Mutating a minibinder against RimP

The binder covers a surface of the ribosome maturation factor RimP, from Actinomycetota, where a helix lies beside an exposed beta strand, with loops at one end. The strand offers backbone hydrogen bonds, and the helix presents small and aliphatic side chains bordered by charged ones. Every structure and binding outcome here is a model's prediction, not a measurement.

The target sequence: MDISSRIIELAAPAAEAVGLVVEGVDVTAAGKRSRVLVTVDLPETEVGSADLDKVAEASRTIGAALDEANVPSTPYVLEVSTPGTDRALTERRHFLRARTRLVEIRLADRSVTGRVQDVDGDTVVLDVDGELQQVPLGEISEGRIVVELKRLGEK

The starting binder, 90 residues long: GRIRYIFKVEVNPPVDGEPISIEVKVEFFVDDDDDFDADEILKEVIEKFGEELKDRGYEELVENAEELFEEAKKDGKVKPTFIREGDDDQ

A model of the two together, with the target as the first chain:
């Protein structure tokens, strides 16, 4: 079992104890230390962003689990983060996590922009200007969250 | 022992004009079996975000820094990273 898989085995239960799931682990060399990046997110059944409290608690519980297991066995720095908005949406769980968000979905030769309402089986349900459209996951090359701008004040 | 944390937040607020990226860091220390007050850390993050807005010439947005931060968060433009260094006790 490689080191990333071993870290996932340790981190996933620790994150789940605080209501988060491990989306991925990346281990890179950083001079004399390894950098262990664990990306966490809310479960696919949730809408919105993970609270700071939960990410902070996940960092503590994951850190404790790795320290107790002595994994990695060499010096390391643990980083616990959430996915960025520039992360490509390619899987069912990505679109479920994007519910209520405006997304641009790229198809073979066109794009469609709409607000994600739900994912029904393997079909993304989008609200495009008040009309629901169904986009099969198998037809999507990738989706991306569209940042919605509002003016908060005057120039 | 004590565990050193760096809470790093990258914010890409969608303000008028060109997109900007603001990085804020808060350092704190926690004893092994203690918790920390995430609400206090978040307040410090928002204050530093407002200071960075001012330093970059967005002074008119400072009084709305919290609202801008929360809106960026809804849009997924707030990426928190907790950097944890291990216990220094042998």
């Amino acid at each position: 079992m490689d080191i990333s898989s071993r870290i996932i085995e340790l981190a996933a239960p620790a994150a789940e104890a605080v209501g988060l799931v491990v989306e991925g682990v990346d281990v890179t060399a950083a001079g004399k230390r390894s950098r262990v990046l664990v990306t966490v997110d809310l479960p696919e059944t949730e809408v919105g962003s993970a609270d700071l409290d939960k990410v902070a608690e996940a960092s503590r519980t994951i850190g404790a689990a790795l320290d107790e297991a002595n994994v990695p066995s060499t010096p390391y720095v643990l980083e616990v983060s959430t996915p960025g908005t520039d992360r490509a949406l390619t899987e069912r769980r990505h679109f479920l996590r994007a519910r209520t968000r405006l997304v641009e979905i790229r198809l073979a030769d066109r794009s469609v922009t709409g607000r994600v309402q739900d994912v029904d089986g393997d079909t993304v349900v989008l609200d495009v200007d008040g009309e629901l459209q169904q986009v099969p996951l198998g037809e999507i090359s990738e989706g991306r969250i569209v940042v919605e701008l509002k003016r908060l004040g005057e120039k | 022992g004590r565990i050193r944390y760096i809470f790093k937040v990258e914010v890409n607020p969608p303000v008028d004009g060109e997109p900007i990226s603001i990085e804020v860091k808060v350092e704190f220390f926690v004893d092994d079996d203690d918790d920390f007050d995430a609400d206090e850390i978040l307040k410090e993050v928002i204050e530093k975000f407002g200071e960075e807005l001012k330093d970059r010439g967005y002074e008119e947005l400072v009084e709305n820094a919290e609202e801008l931060f929360e809106e960026a968060k809804k849009d997924g433009k707030v990426k928190p990273t907790f950097i944890r260094e291990g216990d220094d006790d042998q």

Each round mutates the parent sequence, meaning the best design so far, and only an improvement replaces it.

Round 1 changes I to Y at position 83, in the binder's third strand, where the isoleucine rests against target E79. Predicted affinity is lower. The tyrosine reaches target V77 as well as E79, so the contacts do not explain the loss.

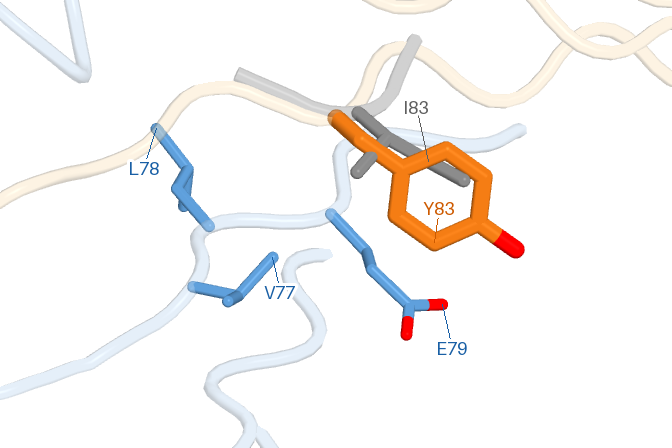
I to Y at position 83, with the old side chain gray, the new one orange and target V77, L78 and E79 blue. Dashes in these pictures mark polar contacts in a single prediction; the text follows the consensus of the predictions, so the two can differ.

Round 2 combines P to E at position 14, A to T at 38 and K to Q at 79. The loop proline grazes target L149, the helical alanine sits against D53, and the strand lysine brushes S81, T82 and G84. The modelled interface improves, and all three enter the parent sequence. Binder E14 takes over from D16 in a salt bridge to target R151, T38 hydrogen-bonds to target D53, and Q79 to the backbone of target T82. These polar pairings plausibly help, but none can be credited alone.

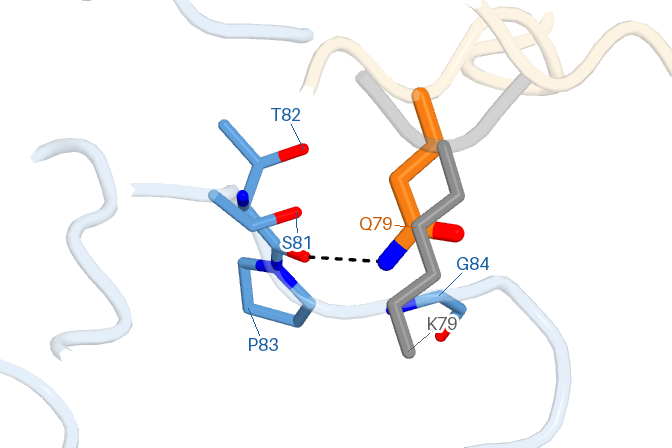
K to Q at position 79, beside target S81 through G84.

Round 3 changes L to N at position 42, where the binder's first helix leans on target L52. The variant underperforms in silico. Asparagine scarcely reaches L52, and a short amide is probably a poor substitute for leucine against this nonpolar side chain.

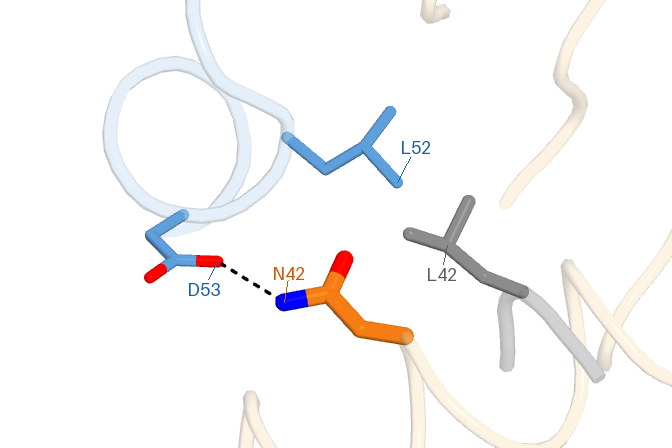
L to N at position 42, with target L52 and D53.

Round 4 tries Q to Y at position 79, whose glutamine bonds to the backbone of target T82 and lies over G84. This is expected to be a much weaker binder. The ring contacts target G84 and T85 but loses the hydrogen bond, suggesting that bulk cannot replace a well-placed donor on this loop.

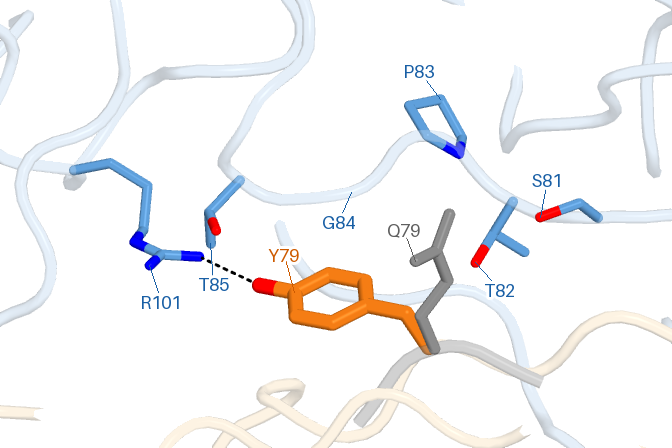
Q to Y at position 79, with target S81 through T85 and R101.

Round 5 changes E to L at position 85, a strand residue that only skims target Y76 and V77. The mutation is predicted to be neutral and is not kept. Leucine settles against V77 and binder D88 pairs with target R33, apparently for little net gain.

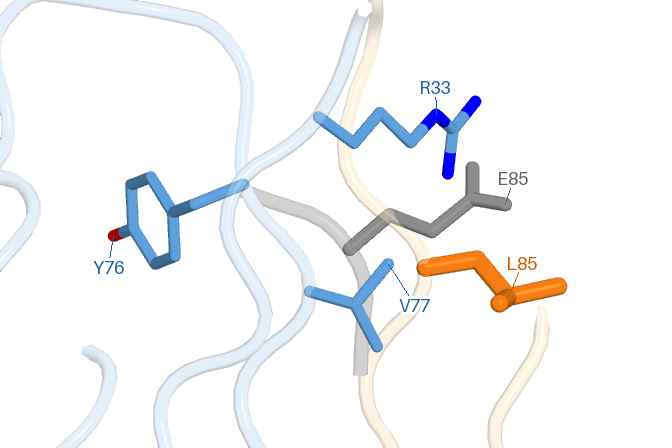
E to L at position 85, near target R33, Y76 and V77.

In round 6 the mutation is E to H at position 67, a residue of the binder's second helix without persistent target contact. Predicted affinity is about the same. Histidine finds no lasting partner either, which is presumably why.

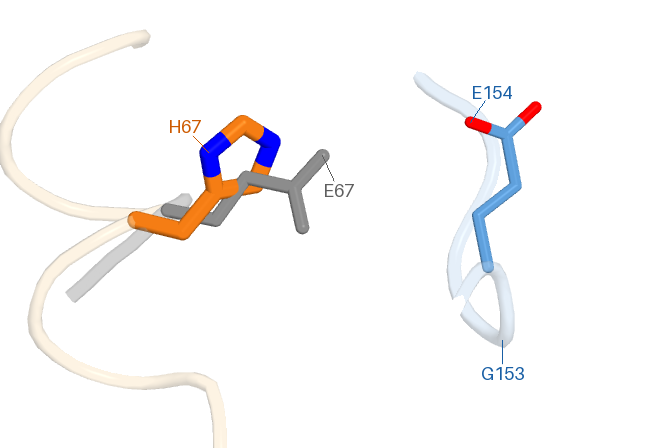
E to H at position 67, with target G153 and E154.

Round 7 brings E to D at position 10, Q to E at 79 and F to E at 82. Binder E10 bonds to target T85 and touches V147, Q79 bonds to target T82, and F82 lies against V55, A56 and S59 of the target helix. The modelled interface deteriorates sharply. Binder D10 hardly reaches T85, and binder E79 sits near the like charge of target D86. E82 keeps its backbone pairing with target V80 and bonds to S59, but gives up V55 and A56. Putting a carboxylate on that nonpolar patch is probably costly, though its share cannot be separated.

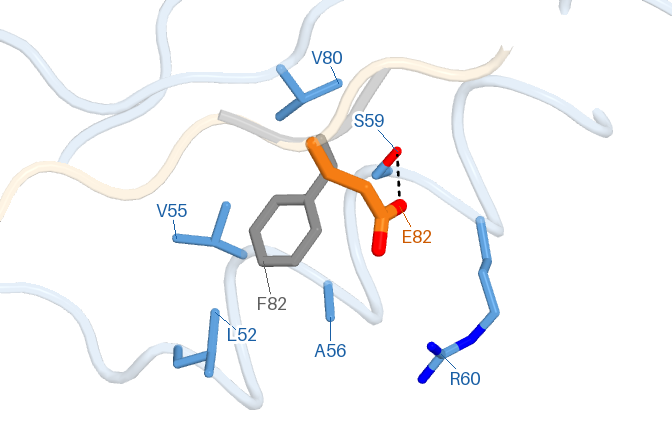
F to E at position 82, among target L52, V55, A56, S59, R60 and V80.

Round 8 changes G to L at position 76, a loop residue in glancing contact with target S49, T85 and R101. The mutation is predicted to be deleterious. Leucine gains packing against S49 and R101, so the cost may lie in the loop itself, which could need glycine's backbone freedom.

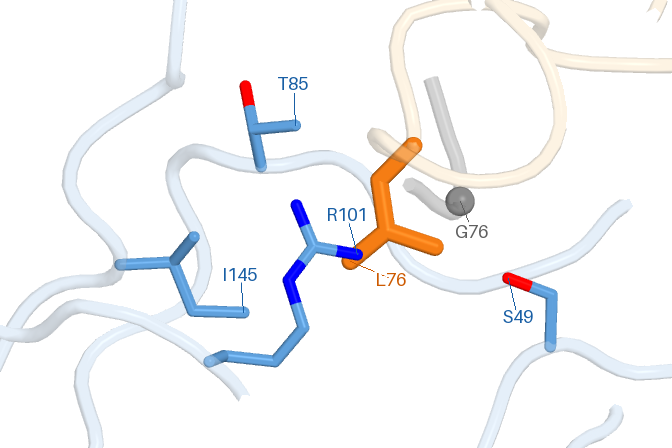
G to L at position 76, with target S49, T85, R101 and I145.

Round 9 tests D to N at position 75, which forms a salt bridge with target K150 and bonds through its backbone to R101. The modelled interface is about as good as before. Asparagine retains only the backbone bond, so the bridge seems dispensable.

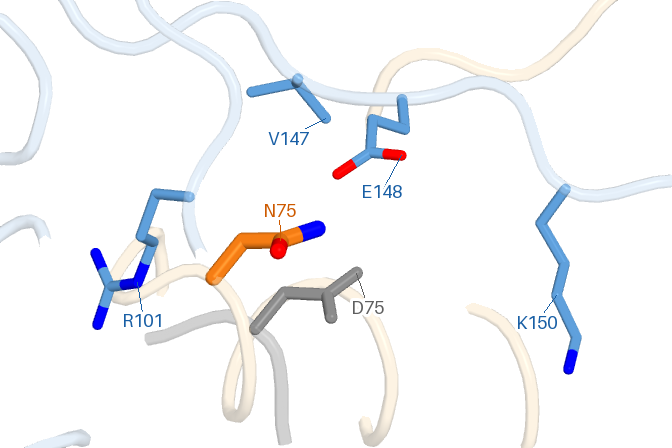
D to N at position 75, with target R101, V147, E148 and K150.

Round 10 changes P to F at position 80, where proline touches target L52 and T82 and its backbone bonds to S81. The variant outperforms the parent sequence in silico and replaces it. F80 keeps those contacts and adds backbone pairing with target T82, while binder Q79 gains contacts with target S81 and P83. Proline has no amide hydrogen, so the benefit may come from better strand pairing as much as from the ring. The bridge from binder E14 to target R151 disappears, suggesting it is not essential.

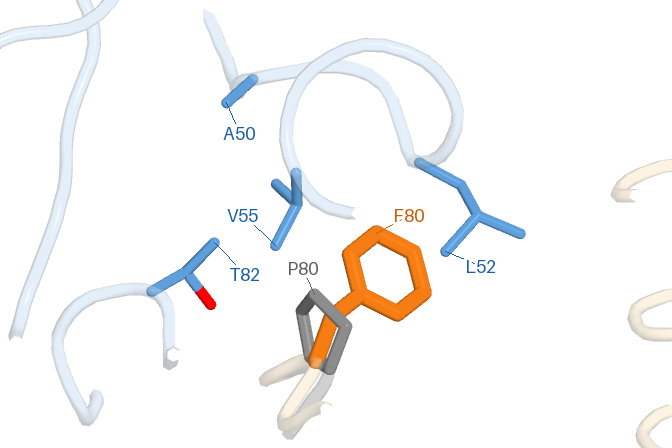
P to F at position 80, with target A50, L52, V55 and T82.

Round 11 makes E to D at position 14, where the glutamate now lies along target V147 and L149 and bonds to the backbone of K150. Predicted affinity hardly moves, and glutamate stays. Aspartate trades those contacts for a salt bridge with K150, apparently an even exchange.

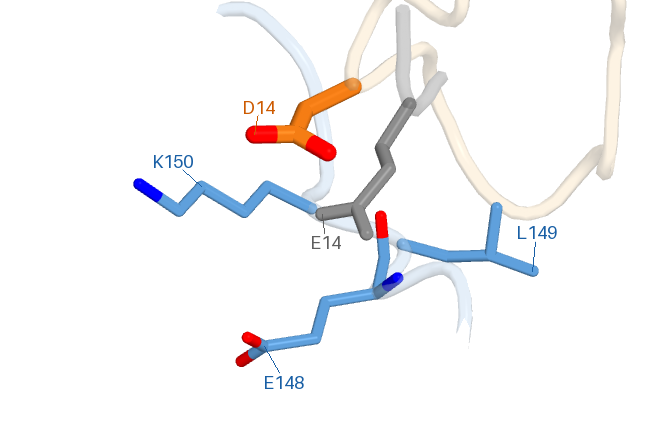
E to D at position 14, with the old binder laid onto the new pose beside target E148, L149 and K150.

Round 12 changes K to N at position 73, in the second helix, where lysine just brushes target S49. This is expected to be a stronger binder, and it becomes the parent sequence. The new hydrogen bond to S49 comes from the backbone of N73, so the mutation may let the helix seat more closely.

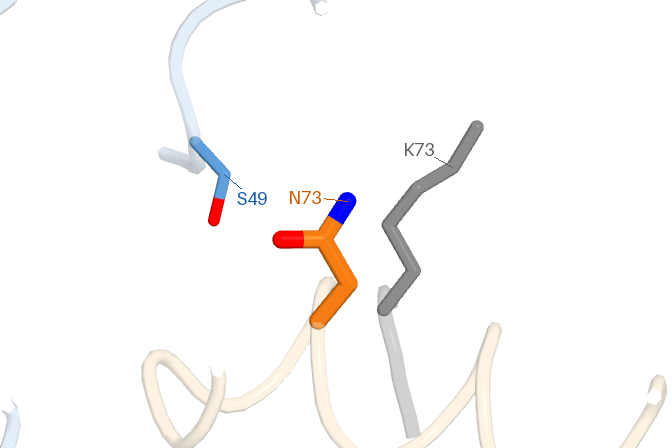
K to N at position 73, beside target S49.

Round 13 tries N to A at position 12, a loop residue hydrogen-bonded to target T85. Predicted affinity is higher, and the alanine is carried forward. It makes little contact itself, but binder E10 and K77 now bond to T85, and binder E14 meets target L149. The smaller side chain probably leaves its neighbors room to engage.

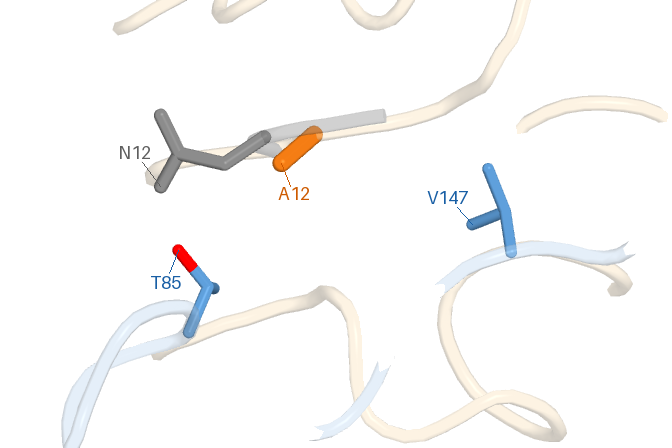
N to A at position 12, with target T85 and V147.

Round 14 groups D to G at position 33, D to P at 35 and T to I at 81. Binder D33 has no regular partner, D35 lies near the like-charged target E57, and T81 bonds to target S81. The variant underperforms badly in silico. The G33 backbone bonds to target R60, which P35 grazes, while I81 touches S81 without the hydrogen bond. Binder N73 also loses its bond to target S49. The missing hydroxyl or a reshaped loop could be responsible.

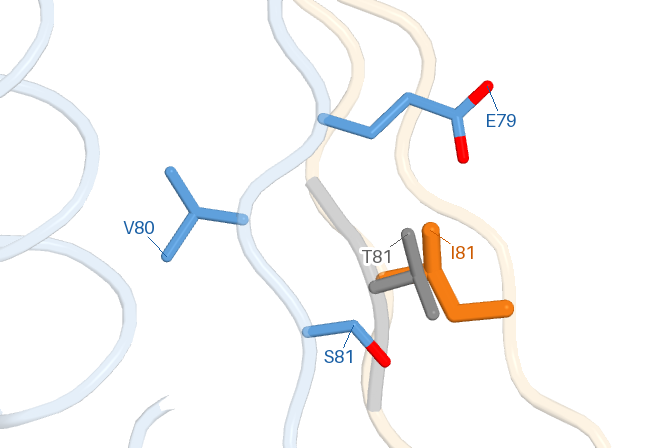
T to I at position 81, opposite target E79, V80 and S81.

Round 15 changes E to Q at position 10, which hydrogen-bonds to target T85. The effect is predicted to be neutral, and the parent sequence stands. Glutamine lets that bond go while binder R84 gains one to target G63, so the loss seems minor or offset.

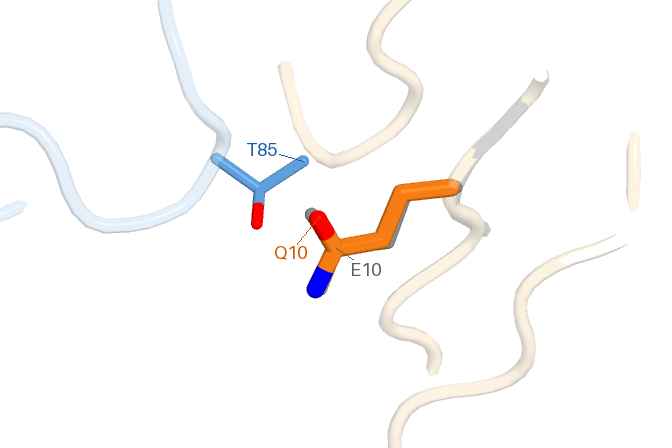
E to Q at position 10, beside target T85.

Round 16 changes V to A at position 15, a loop residue with no sustained target contact. Predicted affinity is much lower. Alanine only grazes target L149, while binder E14 leaves V147 and L149 and binder E10 loses its bond to target T85. The valine may brace this loop from within the binder.

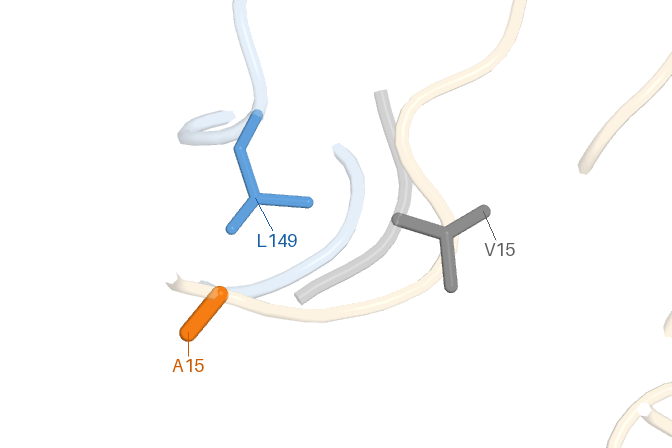
V to A at position 15, with the old binder laid onto the new pose near target L149.

The best design is the one from round 13, carrying A12, E14, T38, N73, Q79 and F80. Its interface is confidently modelled, and it is expected to be a far stronger binder than the start.

Its sequence: GRIRYIFKVEVAPEVDGEPISIEVKVEFFVDDDDDFDTDEILKEVIEKFGEELKDRGYEELVENAEELFEEANKDGKVQFTFIREGDDDQ

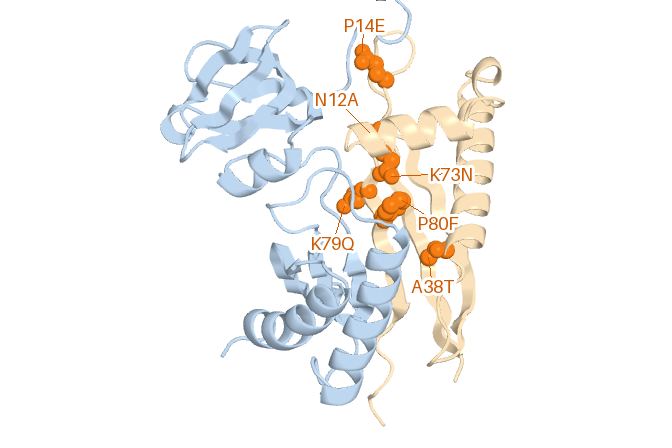
The final complex, with the target pale blue, the binder pale orange and side chains that differ from the start as orange spheres.

The predictions favor a binder whose third strand pairs with the target backbone from Y76 to T82, with a backbone amide available at binder position 80. They favor hydrophobic side chains toward target L52, V55 and A56, supplied by binder F7, F36, L42, F80 and F82. Around this core, polar side chains suit the model: binder Q79 and T81 bond to target S81, T38 to D53 and N73 to S49, while R84 pairs with D67, though not all are tested singly. In the binder's loops, the predictions prefer a small residue at 12, valine at 15 and glycine at 76. They disfavor polar replacements in the hydrophobic patch and tyrosine at 79 or 83, and give little weight to salt bridges with target K150 and R151.